Substitutions in a minibinder against an acyl-CoA thioester hydrolase

The target is an acyl-CoA thioester hydrolase from Algoriphagus.

Target sequence: MKYIEDVILVNIRFSEVDSLGIVWHGNYLKFFEDGRESLGLKYGMSYHDLYDNKLILPIVETNLKFKSVLKFGHVARLVTQLQFSKAAKVIYKYTVYNETTGKLAAVGETTQVFVNEEMELQLITPPVFEDWKAKQIWLEK

Starting binder sequence: NLDDYDRESYDDGLDSLEDHGYRLREILSLRIDRRGNARLFIRARDDDGITDMRVSFPLRRRR

All structures and effects on binding described here are computed, and none has been tested by experiment.

1. The first variant applies H20Y/P58I to the starting design, our initial reference. The binder's His20, on its helix, rests against target Ala88, Lys89 and Leu121, while Pro58, on its third strand, meets target Ile124. Under these substitutions, the interface is predicted to weaken. No reliable bound arrangement emerges, so neither change can be singled out.

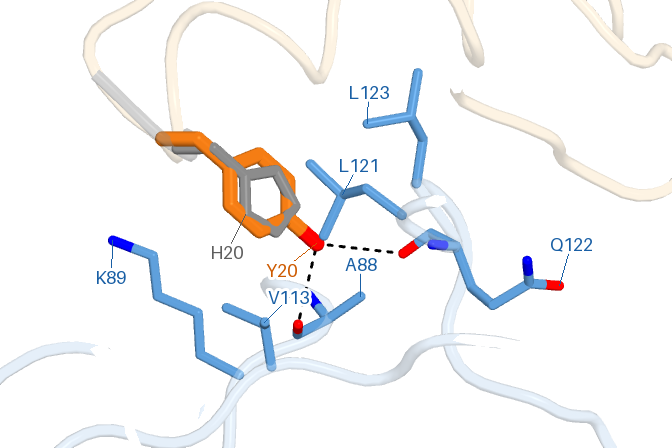
H20Y beside target Ala88, Lys89, Val113 and Leu121, with the old side chain gray, the new one orange and target residues blue. Each close-up shows one of several predicted models, with close polar atoms joined by dashes; the text goes by what most predictions agree on, which may be fewer bonds.

2. S56N/P58K changes the third strand. Binder Ser56 forms backbone hydrogen bonds with target Leu121 and Leu123 and another hydrogen bond with Gln122, and Pro58 touches target Ile124. What follows is a predicted impairment of binding. The binder's placement becomes uncertain, perhaps because asparagine favors strands less and lysine is a poor partner for nonpolar Ile124.

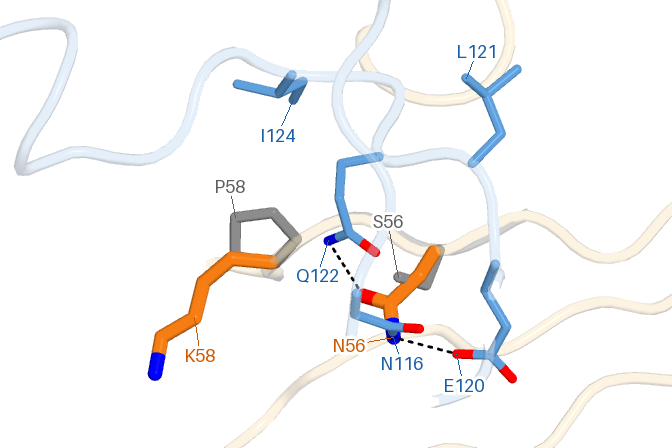
S56N and P58K with target Glu120, Leu121, Gln122 and Ile124.

3. G13V/R54N alters binder Gly13, a helix residue that grazes target Leu123 and Ile124, and Arg54, which lies against target Glu120 and pairs its backbone with Leu121. In silico, the pair should lower affinity sharply. The model finds no convincing complex. Valine may crowd the helix, or asparagine may be a poor replacement for a long, positive side chain beside a glutamate.

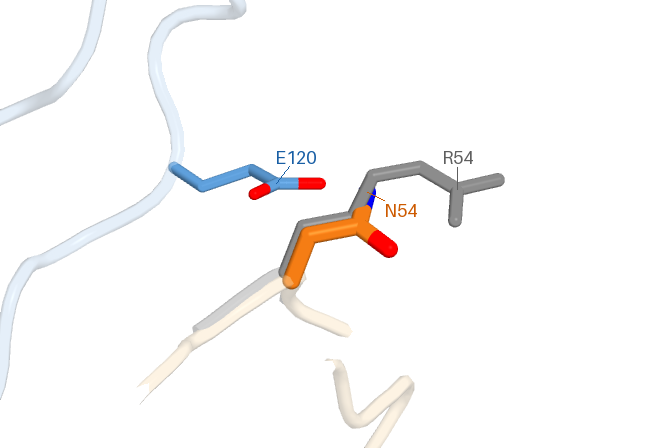
R54N next to target Glu120.

4. In R39E/F57I, the binder residues replaced are Arg39, on the second strand, which forms salt bridges with target Glu118 and Glu120, and Phe57, which covers target Leu123 and Ile124. This variant is expected to leave the binder far less able to bind. It has no well-defined docking position. Charge repulsion is a likely cause, though losing the aromatic ring could also contribute.

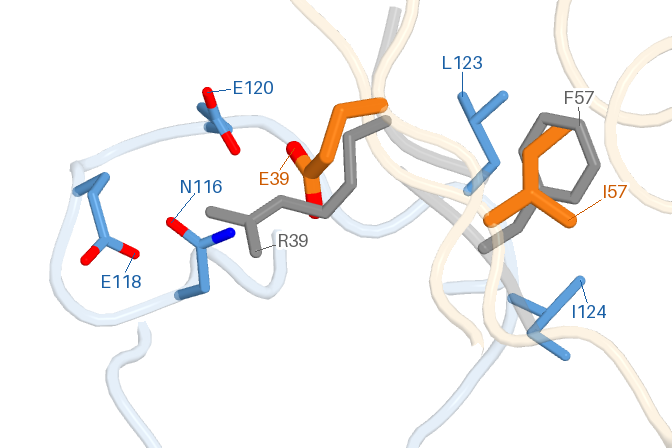
R39E and F57I with target Glu118, Glu120, Leu123 and Ile124.

5. L17D changes only the binder's Leu17, which reaches from the helix to target Leu123. Set against the reference, its computed binding is far inferior. The binder no longer settles clearly on the target. Aspartate probably removes a hydrophobic contact while putting a charge where water has little access.

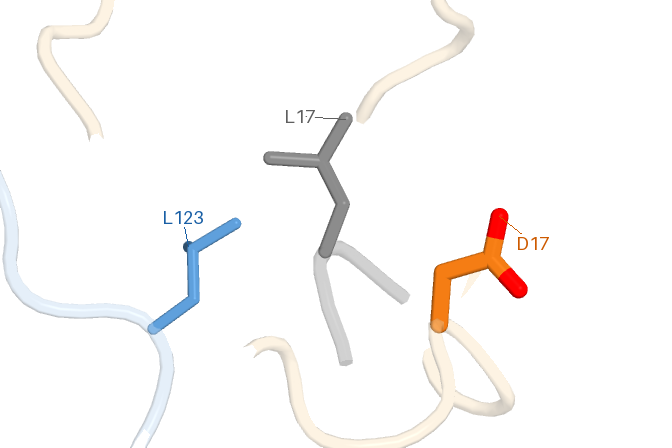
L17D near target Leu123, with the variant overlaid on the reference pose.

6. N1G/S16A/T51V combines three binder sites. Ser16, on the helix, touches target Leu123, whereas Asn1 at the chain's start and Thr51 on the third strand make no lasting contact. Under these substitutions, the modeled interface becomes stronger, and the variant becomes the reference. Ala16 still meets Leu123. Alanine favors helices and suits a nonpolar neighbor, which could explain the gain, but its share cannot be separated from the other two.

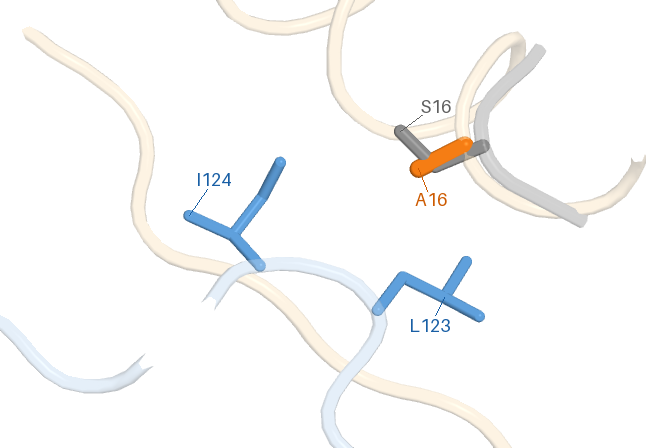
S16A beside target Leu123 and Ile124.

7. The binder is next changed by H20Y/S56V. His20 sits against target Ala88, Lys89 and Leu121, and Ser56 hydrogen-bonds to target Leu121, Gln122 and Leu123. The predicted result is impaired binding. Tyr20 adds contact with target Val113 and Leu123 and hydrogen-bonds to the backbones of Ala88 and Gln122. Val56 keeps the backbone pairing and leans on Glu120 and Gln122, but loses the hydrogen bond to Gln122. The richer contacts do not explain the decline, although burying the tyrosine hydroxyl or replacing the serine may carry a cost.

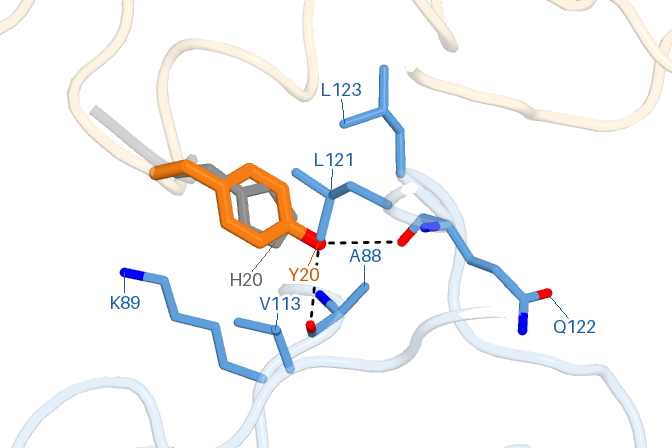
H20Y among target Ala88, Lys89, Val113, Leu121, Gln122 and Leu123.

8. L17S/V55E replaces binder Leu17, a partner of target Leu123, and third-strand Val55, which touches both Leu121 and Leu123. In silico, this should greatly reduce affinity. No dependable binding mode remains, plausibly because two polar side chains now face the target's leucines.

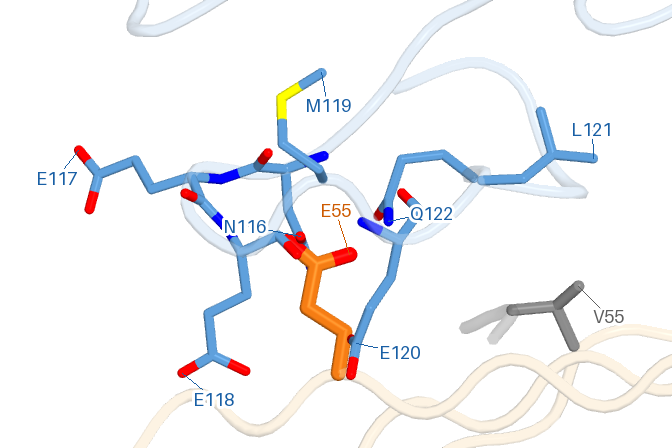
V55E overlaid on the reference pose, beside target residues Asn116 through Gln122.

9. R25V/A44L/M53F makes one substitution on each binder strand. Arg25 and Ala44 have no persistent target contact, and Met53 only brushes target Leu121. The variant is predicted to leave the binder less able to bind. None of the new side chains engages the target consistently, so the contacts say little about why. The added bulk might disturb the binder's own fold.

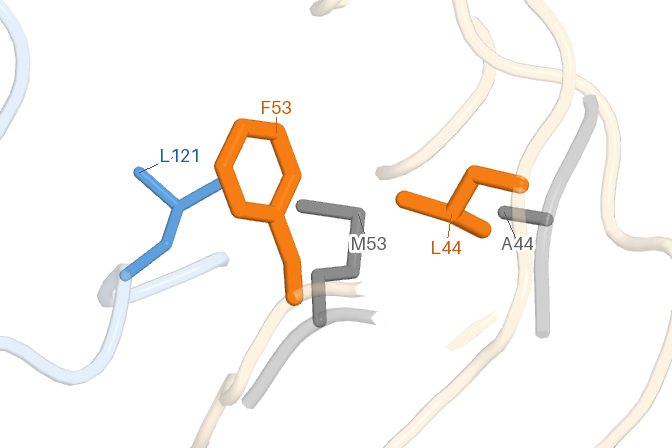
M53F and A44L, shown with target Leu121.

10. H20F changes just the binder's His20, the neighbor of target Ala88, Lys89 and Leu121. Compared with the reference, its predicted binding is far superior, and it is carried forward. Phe20 keeps those contacts and also reaches target Val113 and Leu123. A nonpolar ring apparently suits this largely hydrophobic pocket better than histidine does. Tyrosine reaches the same residues in variant 7, so its hydroxyl may be unwelcome, but both tyrosine variants carry a second substitution.

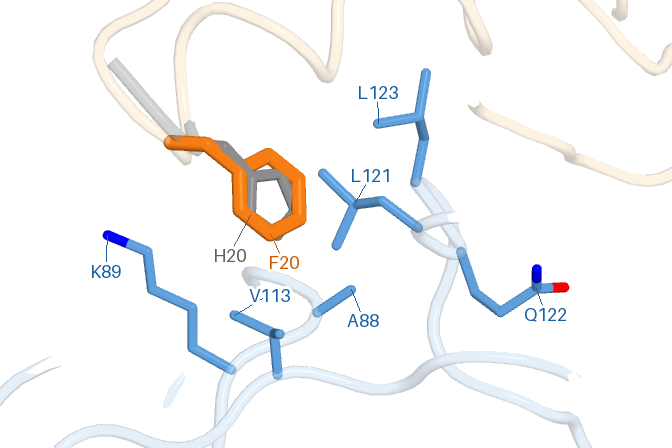
H20F among target Ala88, Lys89, Val113, Leu121 and Leu123.

11. R39H/V55I/F57Y alters binder Arg39, paired with target Glu118 and Glu120, along with Val55 and Phe57, which between them cover target Leu121, Leu123 and Ile124. With these changes, the interface is expected to become weaker. His39 touches and hydrogen-bonds to Glu120, but the salt bridges are gone. Ile55 retains both leucines, while Tyr57 loses Ile124. These losses probably outweigh the return of binder Ser56's hydrogen bond to target Gln122, which the current reference lacks.

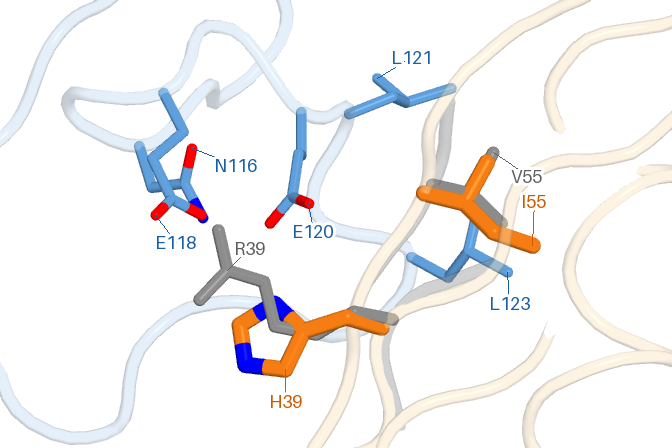
R39H and V55I with target Glu118, Glu120, Leu121 and Leu123.

12. L17N/F20I changes the binder's helix, where Leu17 meets target Leu123 and Phe20 fills the pocket running from Ala88 to Leu123. A severe impairment of computed binding follows. The complex cannot be placed with confidence. Asparagine likely shares the drawback of other polar residues at position 17, and isoleucine may lack the ring's reach.

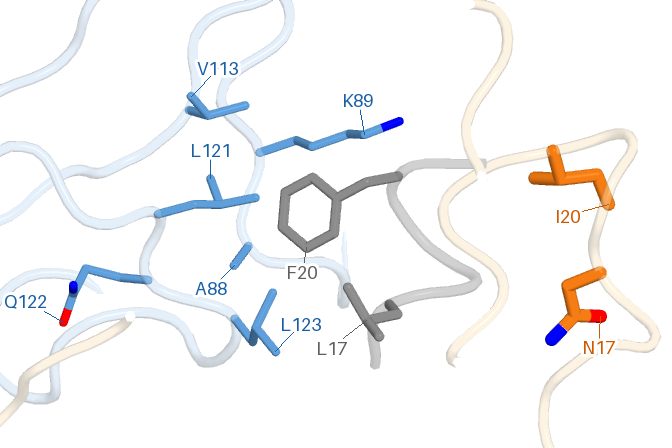
F20I and L17N overlaid on the reference pose, with target Ala88, Lys89, Val113, Leu121 and Leu123.

13. E18D/F41R swaps binder Glu18, on the helix, and Phe41, on the second strand, neither of which is in regular contact with the target. In silico, the pair should raise affinity, and both substitutions join the reference. The new residues make no steady contact either, leaving the gain unexplained. One possibility is that extra positive charge on the sheet complements the target's glutamates from a distance.

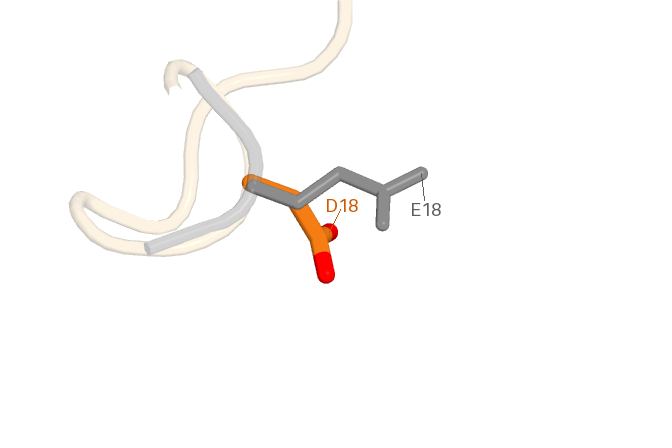
E18D, with no target residue close enough to draw.

14. R39P/S56Y replaces binder Arg39, the partner of target Glu118 and Glu120, and Ser56, whose backbone pairs with target Leu121 and Leu123. This variant is predicted to leave the binder much less able to bind. Its bound position is unresolved. Proline removes the charge and may distort the second strand, while tyrosine could crowd the paired backbones.

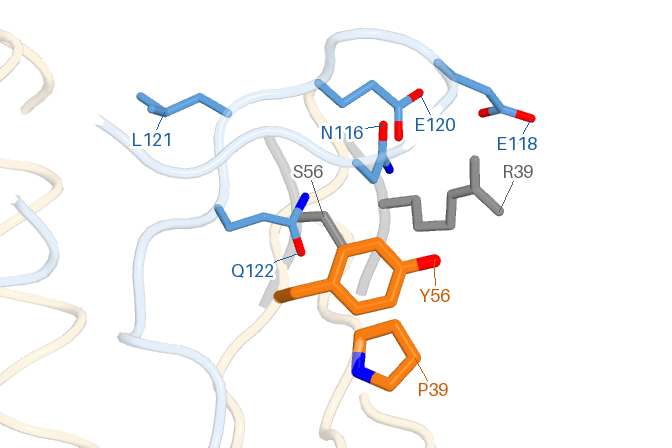
S56Y and R39P with target Glu118, Glu120, Leu121 and Gln122.

15. F20G/R39N acts on binder Phe20, seated among target Ala88, Lys89, Val113 and the two leucines, and on Arg39, which bridges the target's glutamates. Against the reference, its modeled binding is greatly inferior. No trustworthy complex results. Glycine presumably empties the pocket and loosens the helix, and neutral asparagine cannot form salt bridges.

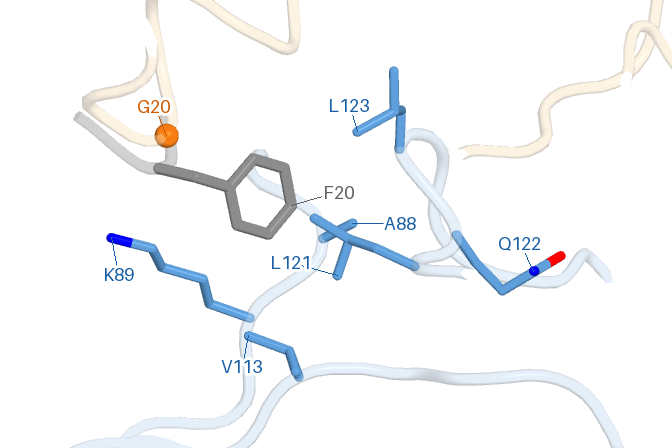
F20G overlaid on the reference pose, among target Ala88, Lys89, Val113, Leu121 and Leu123.

16. G13F/L17M/R39Y involves binder Gly13, which skims target Leu123 and Ile124, Leu17, which rests on Leu123, and Arg39, which pairs with Glu118 and Glu120. Under these substitutions, the predicted interface becomes much weaker. Phe13 and Met17 both touch Leu123, but Tyr39 hardly reaches Glu120. Binder Ser56 regains its hydrogen bond to target Gln122, while binder Asp19 loses its contact with target Ala87 and its backbone hydrogen bond to Lys89. The bulkier residues may shift the helix, compounding the loss of the salt bridges.

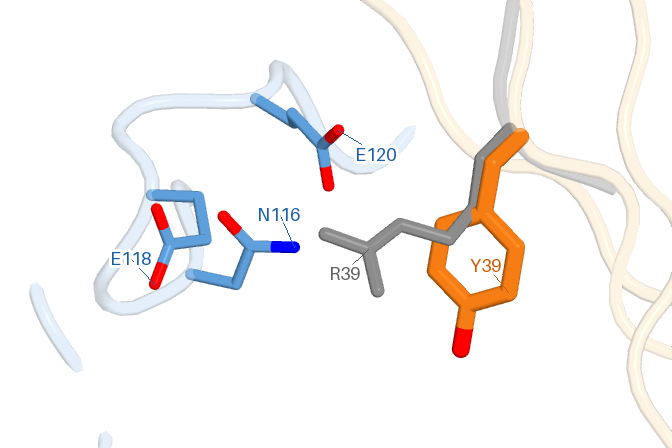
R39Y near target Asn116, Glu118 and Glu120.

The best design overall is variant 13, which carries N1G/S16A/E18D/H20F/F41R/T51V. It is predicted to bind far better than the starting design, and its interface is modeled with confidence.

Final binder sequence: GLDDYDRESYDDGLDALDDFGYRLREILSLRIDRRGNARLRIRARDDDGIVDMRVSFPLRRRR

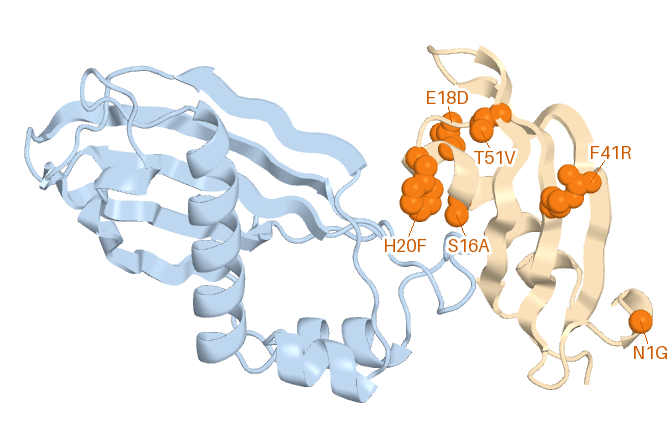
The final complex, with the target pale blue, the binder pale orange and side chains that differ from the start as orange spheres.

The predictions favor a binder that covers target Leu121, Leu123 and Ile124 with nonpolar side chains. On the binder's helix, the clearest preferences are phenylalanine at position 20, reaching into the pocket by target Ala88 and Val113, and leucine at position 17. Ala16 adds a small nonpolar contact with target Leu123, and Asp19 holds the loop at Ala87 and Lys89.

On the binder's sheet, the favored design pairs the backbones of Arg54 and Ser56 with target Leu121 and Leu123, while Val55, Phe57 and Pro58 supply hydrophobic cover. Arg39 forms salt bridges with target Glu118 and Glu120, and Arg54 forms one with Glu120. Every variant that replaces Arg39 fares worse, though always alongside other substitutions.

The models argue against polar residues at binder positions 17 and 55, loss of the ring at 20, loss of positive charge at 39 or 54, and added bulk at 13 or 56. Among these warnings, only the one for position 17 is backed by an isolated substitution. Extra contacts or hydrogen bonds alone do not ensure better predicted binding.